The starting design is a nanobody directed at a cytochrome c-552/DMSO reductase-like haem-binding domain-containing protein from Pseudomonadota.

Target: MDSRRVKNVSSYLSPVADVWKGVDAVQVRMTPTPLGMQPTEYIRQSWHDKPYGKVDSLSVGSVHDGKTLALKISWKGVSPDGVDFPDALAVAMPIGEPPPLALMGMPDKPIHILRWTANSSSLSSILSKGIGLSDDGPSIVAAAEAVKQDGSWHLVLTRQLGVGKNIAPLMVGKSTGVGFAVWYGANEERAGIKAFSVDWINLALGA

Starting nanobody: EVQLVESGGGLVQAGGSLRLSCVASGIILRIYSTAWYRQPPGNERDWVATILGDFTFYADSVKGRFTVSRDNAKNTLYLQMNSLEPEDTATYYCWDNKRQIWGQGTLVTVSS

The two are predicted to dock like this:
Amino acid sequence: MDSRRVKNVSSYLSPVADVWKGVDAVQVRMTPTPLGMQPTEYIRQSWHDKPYGKVDSLSVGSVHDGKTLALKISWKGVSPDGVDFPDALAVAMPIGEPPPLALMGMPDKPIHILRWTANSSSLSSILSKGIGLSDDGPSIVAAAEAVKQDGSWHLVLTRQLGVGKNIAPLMVGKSTGVGFAVWYGANEERAGIKAFSVDWINLALGA
Amino acid sequence: EVQLVESGGGLVQAGGSLRLSCVASGIILRIYSTAWYRQPPGNERDWVATILGDFTFYADSVKGRFTVSRDNAKNTLYLQMNSLEPEDTATYYCWDNKRQIWGQGTLVTVSS
């Protein structure tokens, strides 16, 4: 997946901005997280006969301006208003050498996650070193704007470029891995009960 | 309380095989992410392999030579190491994700 260099990401902040029509998107296959990966017997018992990971595909496009990365992410699966659990999406990036994405990091190979939820005006920055081993992530300039359209979410997630302690590095002319997770709130999906992209997807920041 | 005890280390010639064991008490290995790490002399711990439910993951340097497995009845994690190389010389540790605990380690020495 290529993040094409544009003059200003400020023109791309809205998910409905016409400039996105000029950005090629990739289709990302989403798969339910395996039930055996859930951290407790209670979760496994609660879900053994209940399907989850309802979202099966994302459409993802990307641009950057040398200072800010923008991802436009679209998927079907808008929950009704008033559900107990919000719809949510997370973007994961490796900080150093990438661990297997399904492990959610390892003690020596942490991952940096930005998570959007439909009931919040802000992104969560998360540092993960394993399943159930998440801490507050580093402070970083990042934002999200989302709209509902025709039963689909359209989300633009932005993050500053750069490097730092516990921050996934983003640099012009370099590549990184990206991973995705999505929760369908109407199905009470939360924590490890989600859909995810299985493997790291290459993201190249064009010069 | 919660313990991980490794065994099966020793001296082996290059090209040989060893099987390491990690016996757990106080936790159920079938349910949680459990891993093998190794620490070469004078170096940091390196990830070797992880088992999570029925899924297995391997570091590139051991893929195709090492196999991680679990015996649920014995609550024991195994690492089968084949085609051993001198670079595999290290203290091997079992690690449990849920409790964030390490075993005491077992030394593997691969002679040329």

Numbering runs sequentially along each chain and follows no antibody scheme. All structures and outcomes here come from computation, and none is measured.

In CDR1, R30 forms a salt bridge with target E41, and Y32 rests on target P39. The CDR2 residues T50, L52, F55 and F57 cover a nonpolar patch made of the target's P34, M37, P100, A102, L103 and I131. Framework Y37 and W47 meet the target loop bearing P100, M106, P107 and D108. From CDR3, W95, N97 and Q100 gather around target L133, with N97 hydrogen-bonding to the backbone of target I131.

The first mutant, R30→H, ranks higher than the start and becomes the working design. The salt bridge to target E41 disappears, and histidine only grazes target R44. Binder Y37 leaves target P107, but binder Y32 gains contact with target M37 and Q38, including a hydrogen bond to the M37 backbone. The benefit may come from this resettling of CDR1.

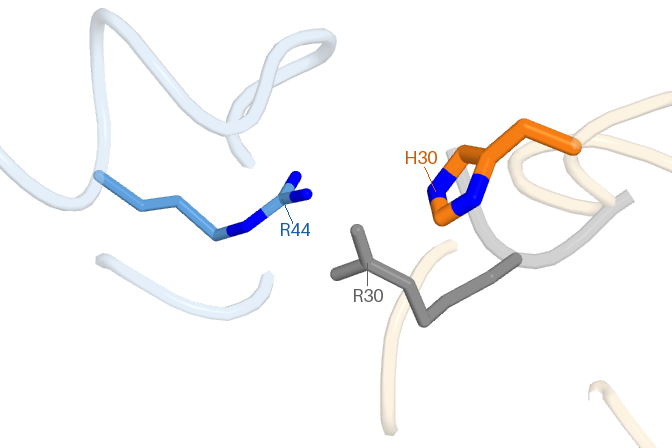
R30→H near target R44, with the old binder laid onto the new pose, the old side chain gray, the new one orange and the target blue. Here and below, any dashes link polar atoms that lie close in one sampled model; the discussion ignores those that don't recur across predictions.

With H30→R/L52→M/W95→N, computed binding drops sharply, and the model cannot place the nanobody reliably. Besides restoring the arginine, the mutant replaces the leucine lying against target M37, L103 and I131 and the tryptophan covering target P107. Losing these nonpolar fits is a plausible cause, though the mutations cannot be separated.

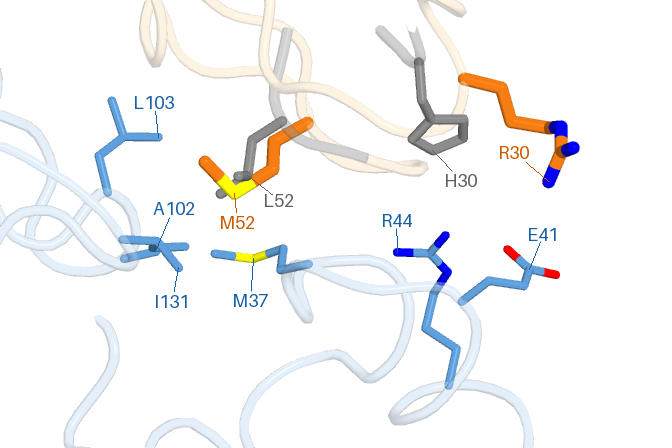
L52→M and H30→R among target M37, E41, R44, L103 and I131.

I31→D ranks far lower, with no dependable pose. This CDR1 isoleucine has no steady contact with the target, so lost contacts do not explain the result.

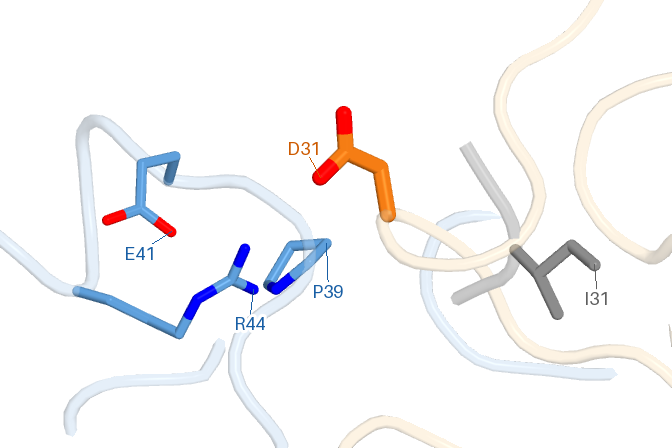
I31→D, laid onto the earlier design's pose, near target P39, E41 and R44.

The mutant Y32→I/W95→I/Q100→F is much less likely to bind, by the model, and its placement is uncertain. It gives up the tyrosine lying along target M37, Q38 and P39, the tryptophan on target P107 and the glutamine on target L133. All the replacements are hydrophobic, which suggests that nonpolar character alone is insufficient.

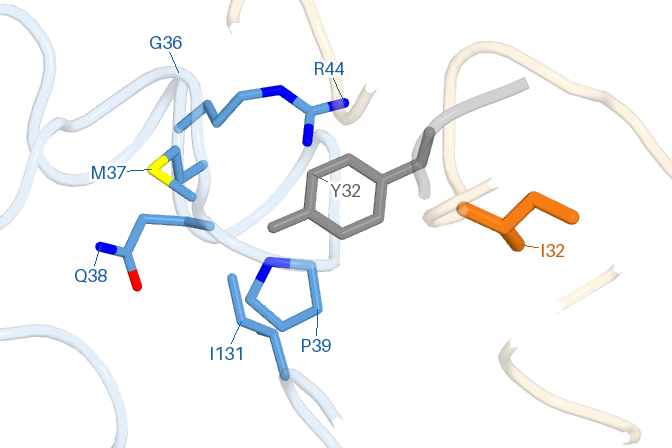
Y32→I beside target M37, Q38 and P39.

Computed binding goes up with S33→I/N97→Q, and both mutations are kept. In CDR1, serine makes no steady contact, whereas isoleucine reaches target I131. In CDR3, glutamine preserves the hydrogen bond to that residue's backbone and the contact with target L133. The added nonpolar contact is an appealing explanation, but neither mutation is tested alone.

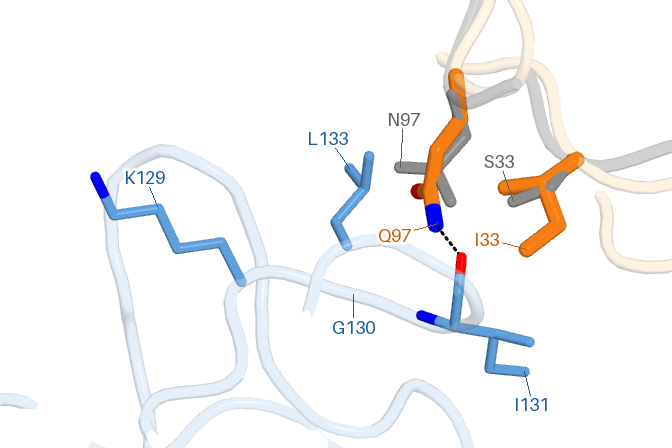
S33→I and N97→Q with target G130, I131 and L133.

F55→L/F57→L/W95→F ranks far below the working design and yields no trustworthy complex. Binder F55 normally covers target P34, G36 and M37, binder F57 covers target P100, A102 and L103, and binder W95 meets target P107. Each replacement is smaller, probably leaving too little surface to span these patches.

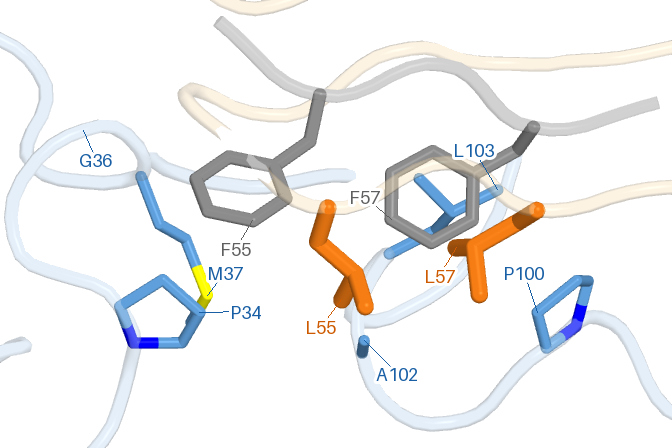
F55→L and F57→L near target P34, M37, P100, A102 and L103.

For I33→L/G53→T/F55→M, computed binding falls steeply. Methionine keeps the phenylalanine's partners, and threonine adds a hydrogen bond to the backbone of target G36. However, leucine misses target I131 and only brushes target L103, while binder L52 loses its hold on both. The new bond apparently cannot make up for the looser nonpolar center.

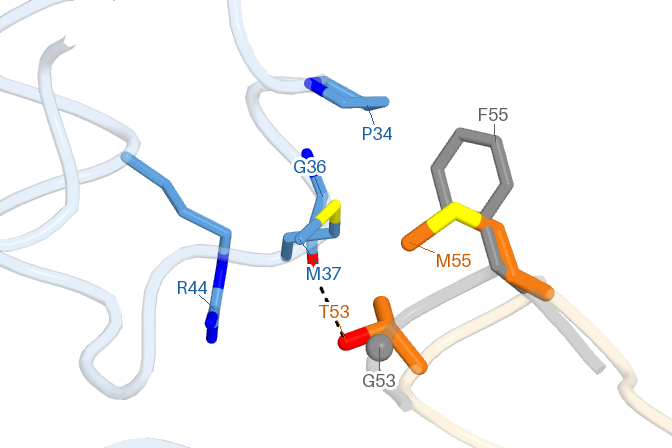
G53→T and F55→M with target P34, G36 and M37.

I33→E also ranks much lower, and the model finds no convincing pose. The mutation removes the contact with target I131 and puts a carboxylate beside a hydrophobic patch, where shedding water is likely to be costly.

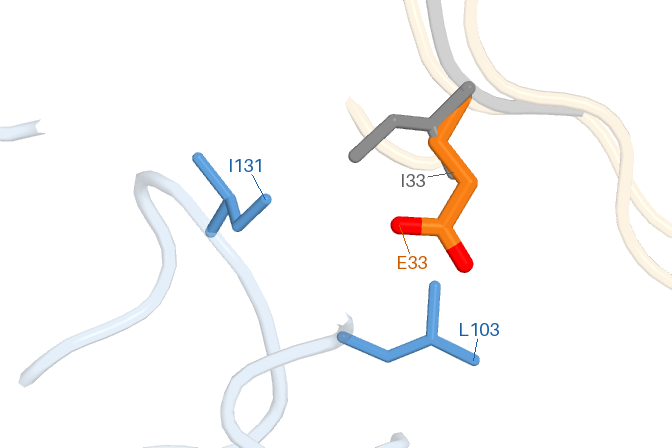
I33→E, laid onto the earlier design's pose, near target L103 and I131.

The mutant I31→D/Y32→H/D54→L is more likely to bind, by the model, and becomes the working design. Where I31 only skims target R44, aspartate forms a salt bridge with it, touches target T40 and hydrogen-bonds to the backbone of target E41. Histidine gives up the tyrosine's contacts with target M37, Q38, P39 and I131. In CDR2, D54 hardly reaches target G36, but leucine settles against it and a hydrogen bond joins their backbones. Since I31→D alone ranks far lower in an earlier background, its value seems to depend on the surrounding residues.

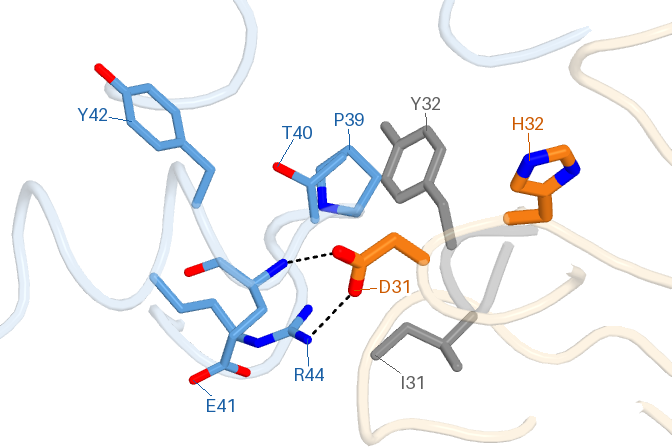
I31→D and Y32→H near target P39, T40, E41 and R44, with the old binder laid onto the new pose.

I33→Q/L52→W/Q100→V sends computed binding far down and leaves the pose unresolved. Binder I33 and L52 share target P39 and I131, so a polar amide and a bulky ring may disrupt one closely fitted cluster. Valine also replaces the glutamine touching target L133, and its share of the loss is unknown.

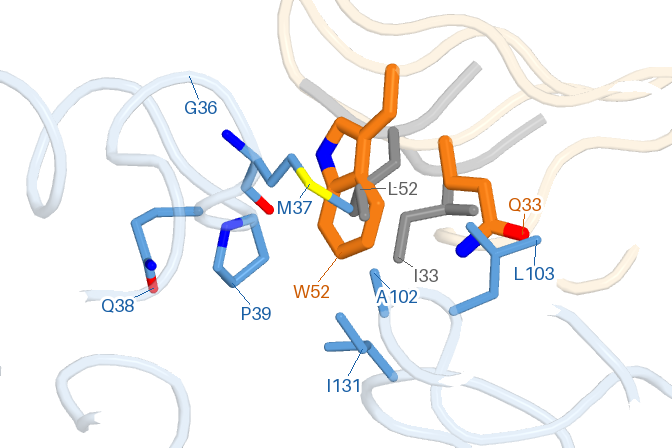
L52→W and I33→Q among target M37, P39, L103 and I131.

L52→I ranks far lower. Isoleucine retains target M37 and P39 but loses L103 and I131, and the salt bridge from binder D31 to target R44 breaks. The two side chains are isomers, so shape appears decisive: branching closer to the backbone may keep isoleucine from reaching across the patch.

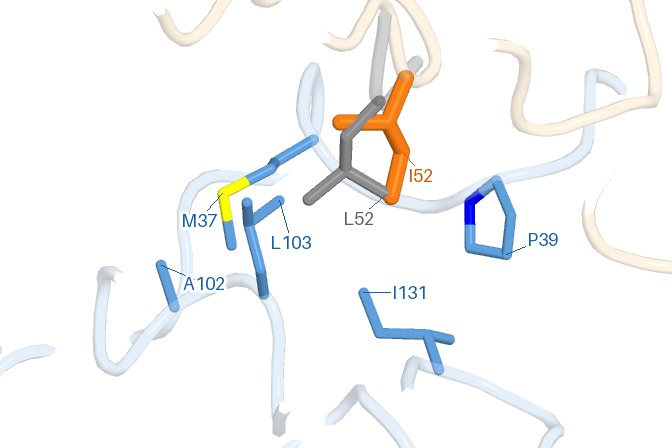
L52→I with target M37, P39, L103 and I131.

By the model, D31→N makes binding much less likely. The neutral amide keeps only a glancing contact with target R44 and loses target T40 and E41. Binder L52 slips off target L103 and I131, and binder L54 loses its backbone bond, although binder Y37 gains a hydrogen bond to target D108. The negative charge seems to help hold the whole pose in register.

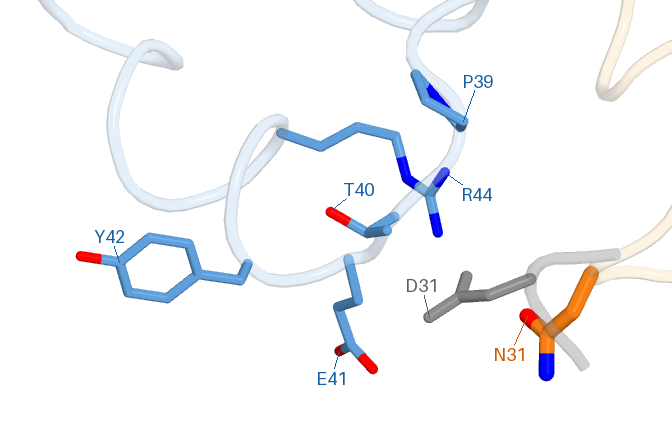
D31→N beside target T40, E41 and R44.

Computed binding declines heavily with L54→V. Valine makes no steady contact, and the backbone bond to target G36 is gone. Binder D31 loses target T40 and E41, and binder L52 loses target L103, while binder Y37 again bonds to target D108. A shorter, beta-branched side chain may change how CDR2 sits.

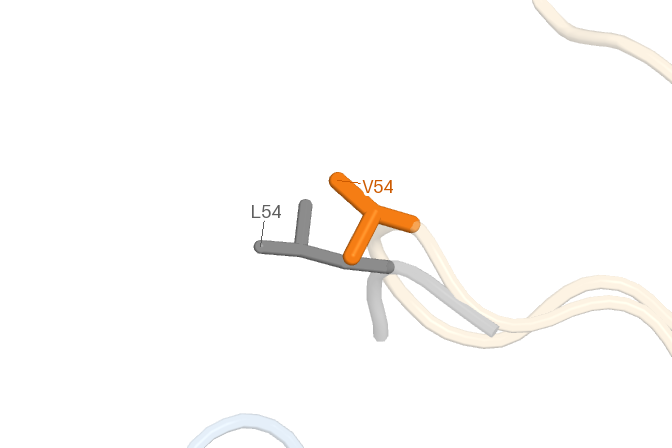
L54→V, with the old binder laid onto the new pose and no target residue close enough to draw.

W95→S falls well down the ranking. Tryptophan spans target P107 and L133, and serine reaches neither. Binder Q100 also loses target L133, and binder D31 loses target T40, suggesting that the large ring supports contacts beyond its own.

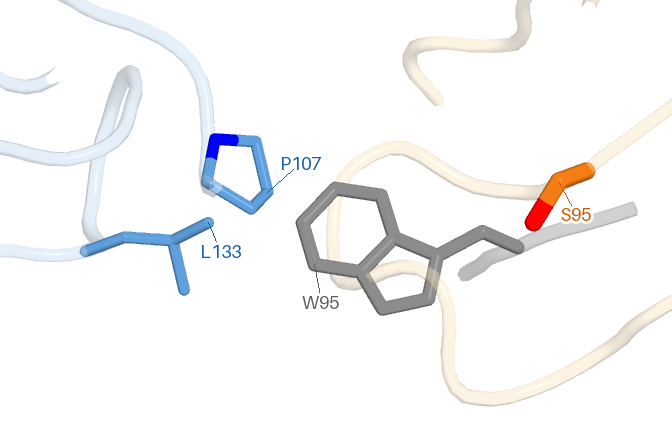
W95→S near target P107 and L133.

The model rates L52→Q/F55→L/F57→P far less likely to bind and settles on no reliable arrangement. The mutant makes the central leucine polar and removes both CDR2 rings, which cover target P34, M37, P100, A102 and L103. Proline may also distort the backbone, but the individual effects are unknown.

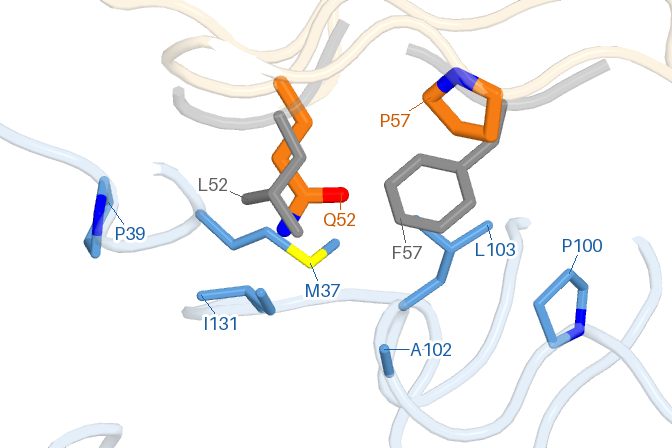
L52→Q and F57→P near target M37, P100, A102, L103 and I131.

D31→R/I33→S/L52→E ranks much lower, without a credible pose. Arginine replaces the acidic partner of target R44 with a like charge, serine withdraws nonpolar surface from target P39 and I131, and glutamate brings charge to the patch around target M37 and L103. Any of these could contribute.

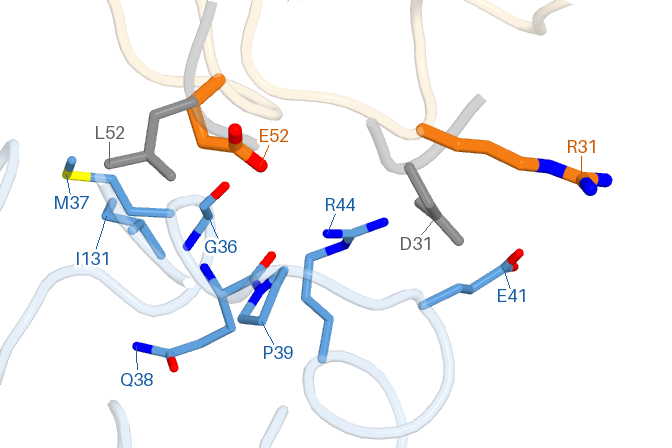
D31→R and L52→E among target M37, P39, E41, R44 and I131.

The best design overall carries R30→H/I31→D/Y32→H/S33→I/D54→L/N97→Q. It ranks far above the start, and its interface is predicted with confidence.

Final nanobody: EVQLVESGGGLVQAGGSLRLSCVASGIILHDHITAWYRQPPGNERDWVATILGLFTFYADSVKGRFTVSRDNAKNTLYLQMNSLEPEDTATYYCWDQKRQIWGQGTLVTVSS

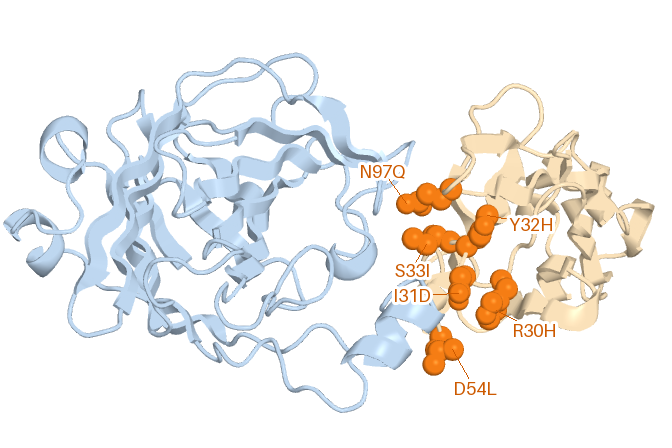
The final complex, with the target pale blue, the binder pale orange and the side chains that differ from the start as orange spheres.

The predictions favor a closely fitted nonpolar center on this target. Binder position 52 wants leucine against target M37, P39, L103 and I131, with isoleucine at 33 beside it. The flanking F55 and F57 are best retained, though they are changed only in combination. Framework W47 and CDR2 T50 add contacts but remain untested. In CDR3, the model favors tryptophan at 95 across target P107 and L133, while the amide at 97 bonds to the backbone of target I131 and Q100 touches target L133.

At the rim, the predictions favor aspartate at binder position 31 facing target R44, in the setting of binder H30, H32, I33 and L54, with that leucine seated on target G36. They disfavor charge in the nonpolar center, smaller replacements for W95, and loss of the D31 charge once it is paired. Even the conservative mutations L52→I and L54→V carry large predicted costs, so side-chain shape needs as much attention as chemical class.